# Shaping a minibinder for an Asgard adenylate kinase

A phenylalanine ends the target's chain, at one edge of a site that mixes hydrophobic helices with charged strands and loops. The target is a putative adenylate kinase from the Asgard group, and the binder has 63 residues. All structures and outcomes here are computed, not measured.

Target: MQGKKLVILISGTPGTGKTTVADILKDKFSALSINLTDVAIANDFILESDAQRQTKVANLEKLIPYMENLISSHSNNIVIEGHYADVIPDSLISVFIILRTEPHILKQRLIKKQFPPQKVQENLQSEILGACTSAALDNHDRNKIYEVDTSTASLEEIIEKTLILIEERPPSNVGRINWMQKLEDNELLKYF

Starting binder: MKFSKEALERLAKALLKKAKEFGVNITVVVFTDDKGENYLDVRIEPVKVRRKNRKYYLDENDK

Each variant is built on the running best, initially the starting binder, and compared with it. Substitutions are always in the binder.

## 1. Leu15 and Lys18

What happens with lysine in place of Leu15 and histidine in place of Lys18, both in the first helix?

Result: A large predicted loss. Leu15 rests against target Met180 and Phe192, while lysine finds no steady partner. His18 hydrogen-bonds to target Gln125 but leaves Phe192. Charge probably suits this hydrophobic patch poorly.

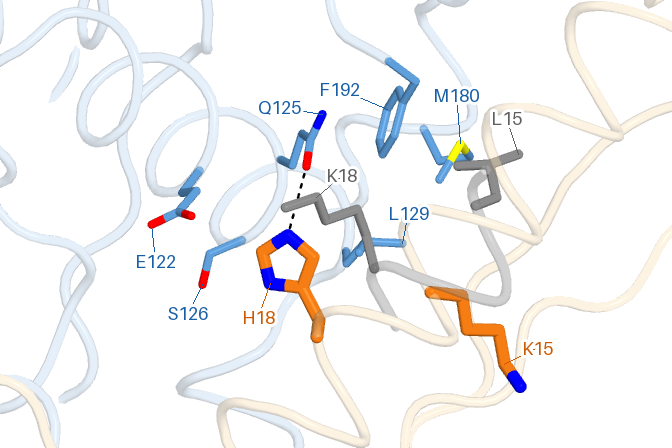
Lys15 and His18 near target Gln125, Met180 and Phe192, with old side chains gray, new ones orange and target residues blue. Here and below, any dashes link polar atoms that lie close in one sampled model; the discussion ignores those that don't recur across predictions.

## 2. Leu15 and Glu21

How does that helix take isoleucine in place of Leu15 and arginine in place of Glu21?

Result: The prediction barely moves, so neither is kept. Ile15 stays hydrophobic, holding target Phe192 but not Met180. Arg21 gains a salt bridge with target Glu122, perhaps offset by like-charged Arg53 nearby.

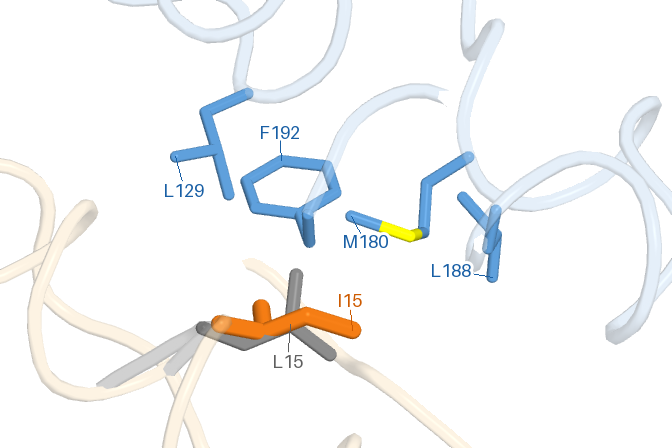
Ile15 with target Met180, Leu188 and Phe192.

## 3. Leu40 and Pro46

What about isoleucine in place of Leu40, in the second strand, and leucine in place of Pro46, in the following loop?

Result: This is a better predicted binder and becomes the running best. Position 40 only grazes the target either way. Pro46 has no steady contact, whereas leucine reaches target Leu137 and Gly175. That added hydrophobic packing may help, though neither substitution is tested alone.

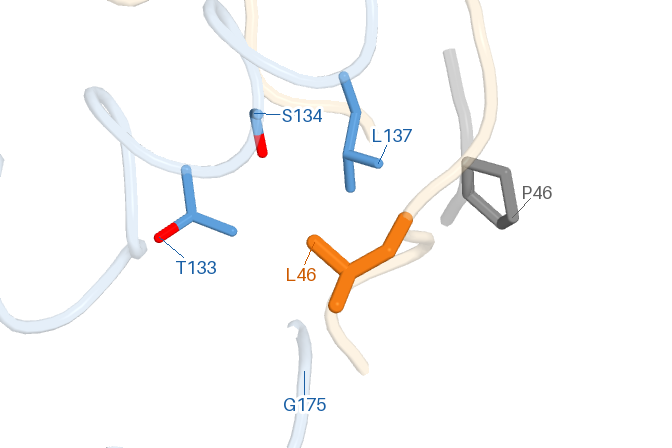
Leu46 with target Leu137 and Gly175.

## 4. Phe3 and Tyr57

What follows from leucine in place of Phe3 and arginine in place of Tyr57, in loops near opposite ends?

Result: The predicted effect is neutral, and neither stays. Leu3 retains target Asp185 and Leu189 but drops Asn186. Arg57 trades tyrosine's hydrogen bonds for a salt bridge with target Asp50, beside the repelling Arg53.

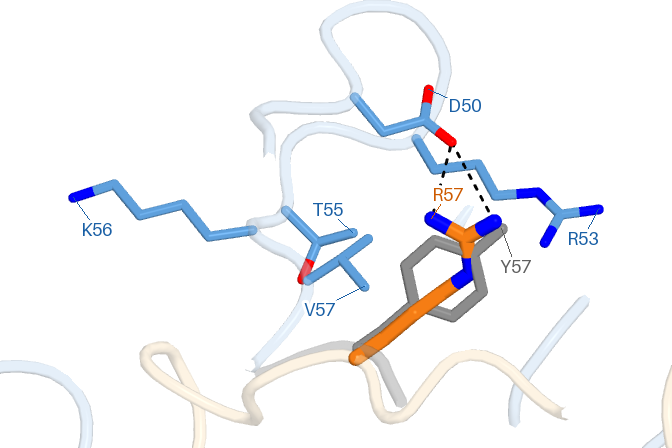
Arg57 with target Asp50, Arg53 and Val57.

## 5. Leu11 and Lys63

What comes of tyrosine in place of helical Leu11 and glutamine in place of terminal Lys63?

Result: A predicted loss. Tyr11 keeps target Leu189 but loses Leu188, suggesting that a ring fits less well. Gln63 gives up a salt bridge with target Asp38 and moves to the target's Lys18 and Thr19.

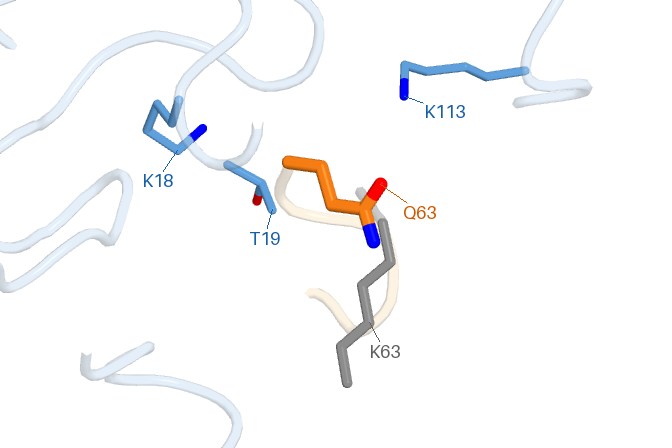
Gln63 with target Lys18 and Thr19, the old binder overlaid on the new pose.

## 6. Ile44 and Glu60

How does the binder fare with asparagine in place of Ile44, in the second strand, and alanine in place of Glu60, in the tail?

Result: It is far less likely to bind, by the model. Asn44 replaces hydrophobic packing against target Leu129 and Met180 with a hydrogen bond to Leu129's backbone. Ala60 loses target Ile41 and a salt bridge with Lys56. Either could be costly.

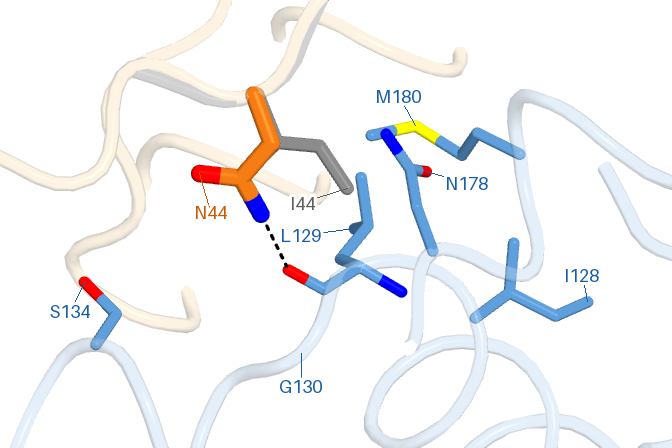
Asn44 with target Leu129 and Met180.

## 7. Ala19 and Asp59

What about tyrosine in place of helical Ala19 and tryptophan in place of the tail's Asp59?

Result: The predicted effect is strongly negative. Ala19 brushes target Leu129, and Asp59 hydrogen-bonds to target Thr37 and His83. The variant cannot be placed reliably, so crowding by the rings is only a guess.

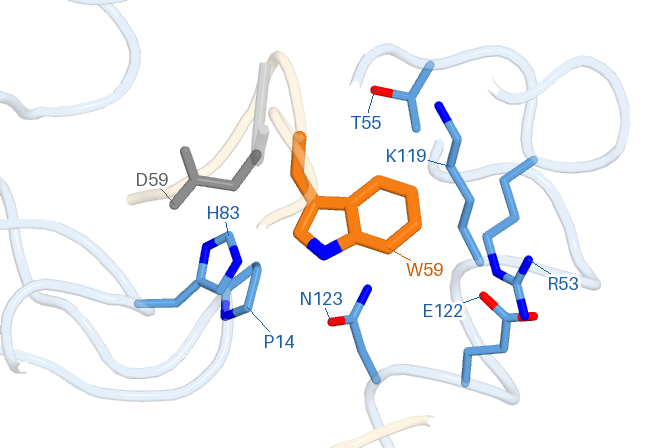
Trp59 with target Thr55, His83 and Lys119.

## 8. Phe3 and Lys63

What do tyrosine in place of Phe3 and isoleucine in place of Lys63 do?

Result: Predicted binding is about unchanged, and both are dropped. Tyr3 preserves contact with target Asp185, Asn186 and Leu189. Ile63 exchanges the salt bridge with target Asp38 for packing on Thr37, Asp38 and Ile41.

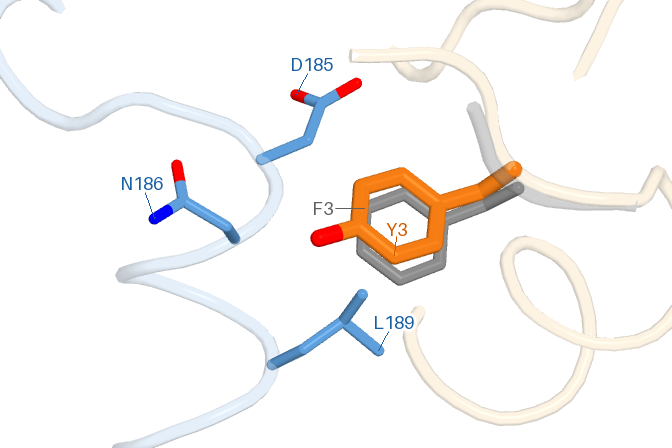
Tyr3 with target Asp185, Asn186 and Leu189.

## 9. Phe3 and Ile44

What if tyrosine in place of Phe3 comes with proline in place of Ile44?

Result: This is a poorer predicted binder. Tyr3 keeps its partners and seemed harmless before, so suspicion falls on Pro44. It touches target Asn178 and Met180 but loses Leu129, and proline lacks the backbone NH that strands pair through.

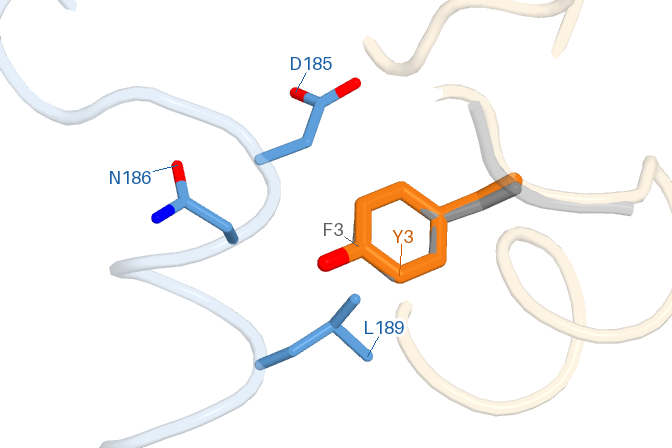
Tyr3 beside target Asp185, Asn186 and Leu189.

## 10. Tyr39 and Lys63

What happens with arginine in place of Tyr39, in the second strand, and proline in place of Lys63?

Result: A predicted gain, and both join the running best. Where tyrosine had no steady contact, Arg39 forms a salt bridge with target Asp185, which binder Ile40 now also hydrogen-bonds. Pro63 leaves target Asp38 for Glu122, Asn123 and a backbone hydrogen bond to Tyr84. Charge pairing and the repositioned tail may both contribute.

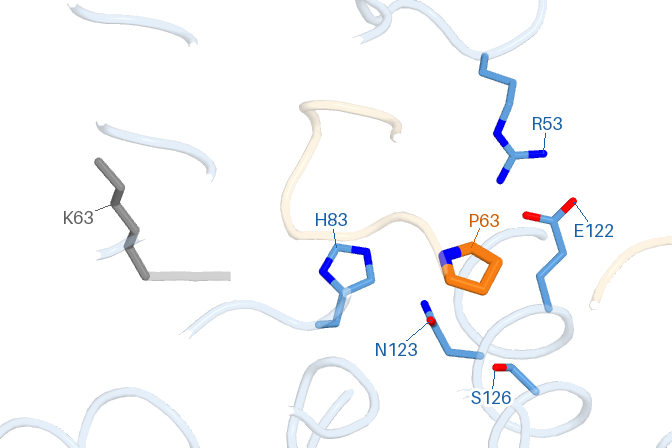
Pro63 with target Glu122 and Asn123, the old binder overlaid on the new pose.

## 11. Ile26 and Asn61

What about valine in place of Ile26, in the first strand, and tyrosine in place of the tail's Asn61?

Result: The predicted effect is negative. Position 26 skims target Leu129 either way. Asn61 lies against target Phe115 and hydrogen-bonds through its backbone to Asn123, whereas tyrosine loses that bond and hardly reaches Phe115.

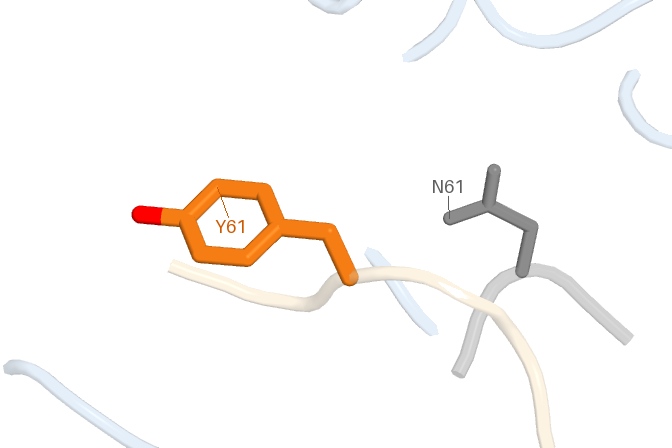
Tyr61, with the old binder overlaid on the new pose and no target residue near enough to draw.

## 12. Phe22 and Asp59

What follows from histidine in place of helical Phe22 and serine in place of Asp59?

Result: The variant is less likely to bind, by the model. The smaller, more polar His22 keeps target Ser126 and Leu129 but loses Gln125 and Ala131. Uncharged Ser59 holds target Thr55 but forfeits the aspartate's salt bridge with Lys119.

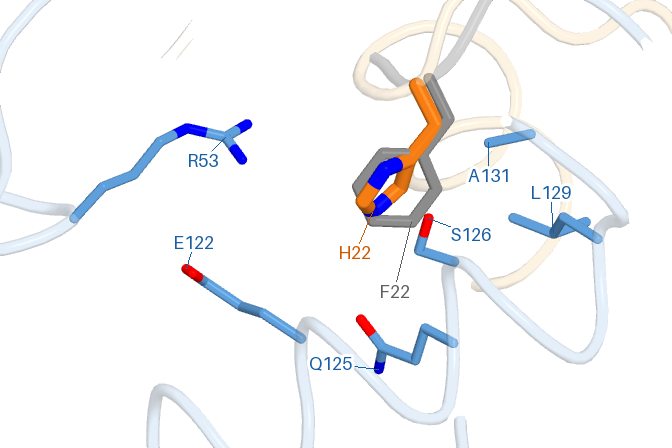
His22 with target Gln125, Ser126, Leu129 and Ala131.

## 13. Lys18 and Phe22

What if alanine in place of Lys18 accompanies histidine in place of Phe22?

Result: A predicted loss. Ala18 touches target Phe192 but not Gln125. His22 also loses Gln125, along with Ala131, while hydrogen-bonding to the backbone of target Glu122. That bond apparently cannot replace the packing.

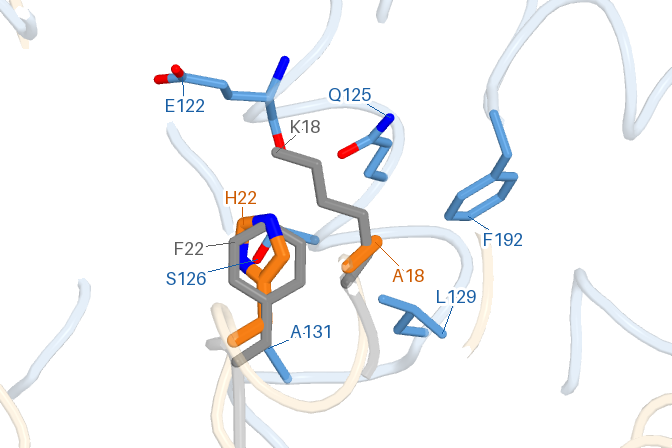
Ala18 and His22 with target Glu122, Gln125 and Phe192.

## 14. Lys18 and Asn61

How does alanine in place of Lys18 combine with tyrosine in place of Asn61?

Result: The pair makes a poorer predicted binder. Ala18 again falls short of target Gln125, which lysine's long chain reaches. Tyr61 contacts target Phe115 this time but still lacks the bond to Asn123.

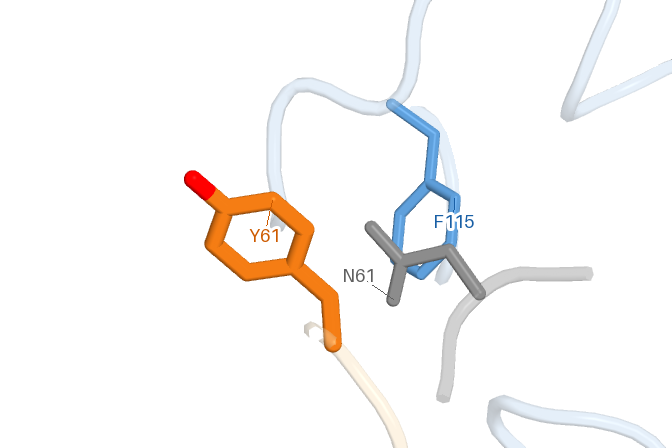
Tyr61 with target Phe115, the old binder overlaid on the new pose.

## 15. Leu46 and Val47

What do methionine in place of Leu46 and tyrosine in place of its loop neighbor Val47 do?

Result: Their predicted effect is negative. Met46 keeps target Leu137 and adds Thr133, but loses Gly175 and a backbone hydrogen bond to Arg142. Tyr47, like valine, only brushes target Asp138. Leucine's shape may seat this loop better.

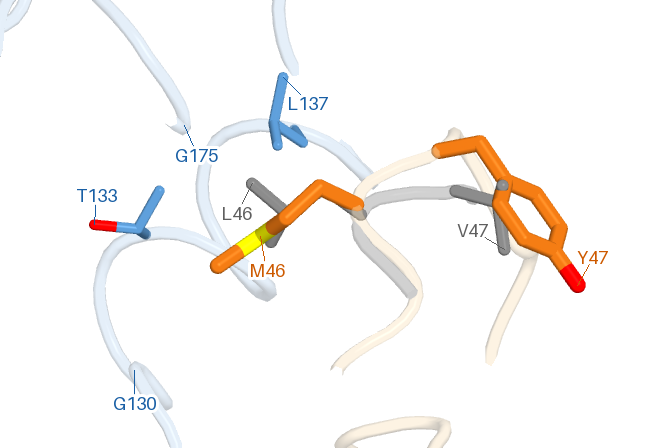
Met46 and Tyr47 with target Thr133, Leu137 and Gly175.

## 16. Leu11 and Leu15

What about phenylalanine in place of Leu11 and arginine in place of Leu15?

Result: This is a much poorer predicted binder. Both leucines rest on target Leu188 and Phe192. Phe11 retains only target Leu189, and Arg15 only Phe192. As earlier, a ring at 11 and a charge at 15 appear ill-suited.

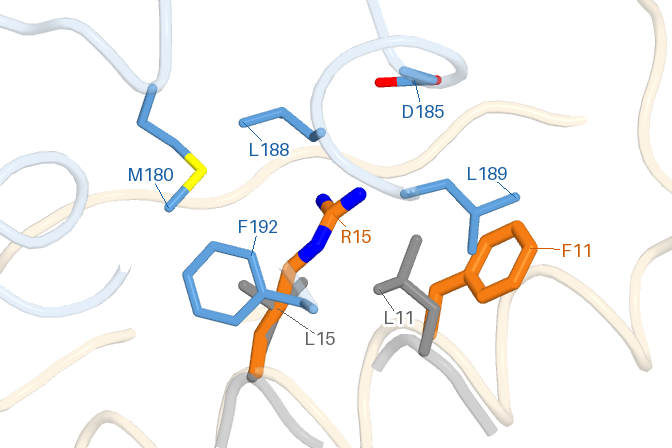
Phe11 and Arg15 with target Leu188, Leu189 and Phe192.

## 17. Val49 and Tyr57

What comes of tyrosine in place of Val49 and methionine in place of Tyr57, both in the long final loop?

Result: A predicted loss. Position 49 keeps its backbone hydrogen bond to target Asp138. Met57 holds target Val57 but loses Asp50, Arg53, Thr55 and a backbone bond to Tyr84. This partly polar surface may prefer a polar tip.

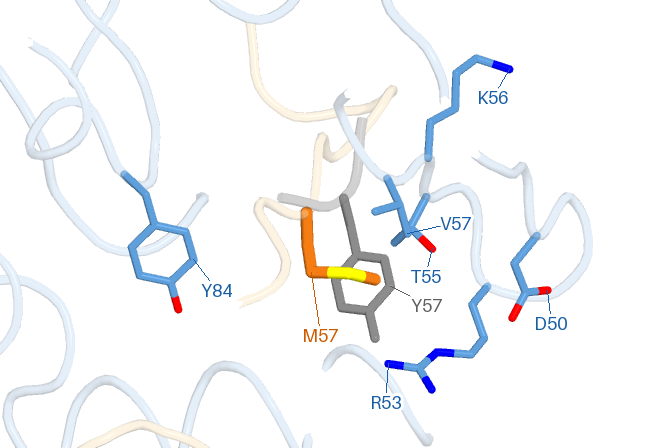
Met57 with target Asp50, Arg53, Thr55 and Val57.

## 18. Leu46 and Lys48

What happens with tyrosine in place of Leu46 and glutamate in place of Lys48, in the same loop?

Result: By the model, binding is less likely. Tyr46 adds target Thr133 and Ser134, and Glu48, where lysine made only glancing contact, pairs with target Arg142. Yet backbone hydrogen bonds from binder positions 46, 49 and 55 disappear, perhaps outweighing these additions.

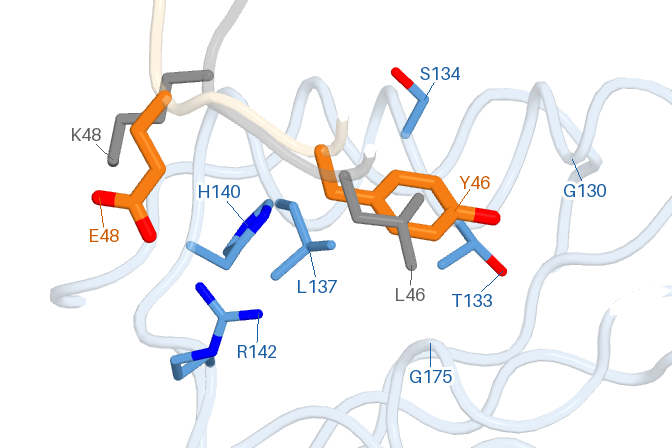
Tyr46 and Glu48 with target Ser134, Leu137 and Arg142.

## What this target wants

The overall best is variant 10, carrying Arg39, Ile40, Leu46 and Pro63. It is a far better predicted binder than the start, with a confidently modelled interface.

Final binder: MKFSKEALERLAKALLKKAKEFGVNITVVVFTDDKGENRIDVRIELVKVRRKNRKYYLDENDP

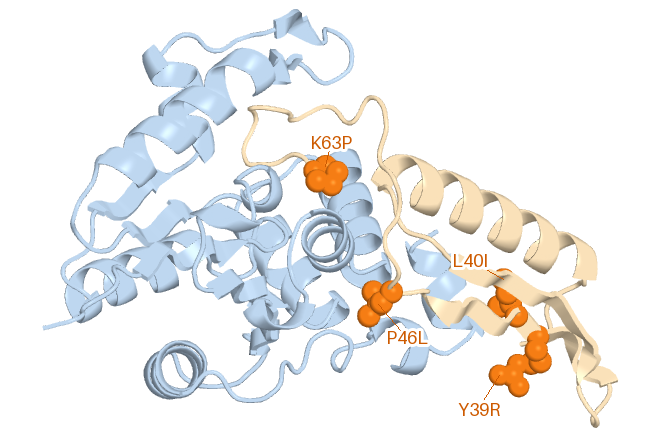
The final complex, target pale blue and binder pale orange, with side chains changed from the start as orange spheres.

Since substitutions came in pairs, individual preferences are inferences. The predictions favor aliphatic side chains at binder positions 11 and 15 against target Leu188 and Phe192, Ile44 against Leu129 and Met180, and Leu46 against Leu137. They favor binder Lys18 and Phe22 for covering the target helix around Gln125.

On the polar side, they favor binder Arg39 opposite target Asp185, and a tail with Tyr57, Asp59, Asn61 and Pro63 that preserves its backbone hydrogen bonds. Position 3 appears tolerant. The predictions argue against charge at 15, rings at 11 or 61, histidine at 22, asparagine or proline at 44, and extra bulk that costs backbone contacts.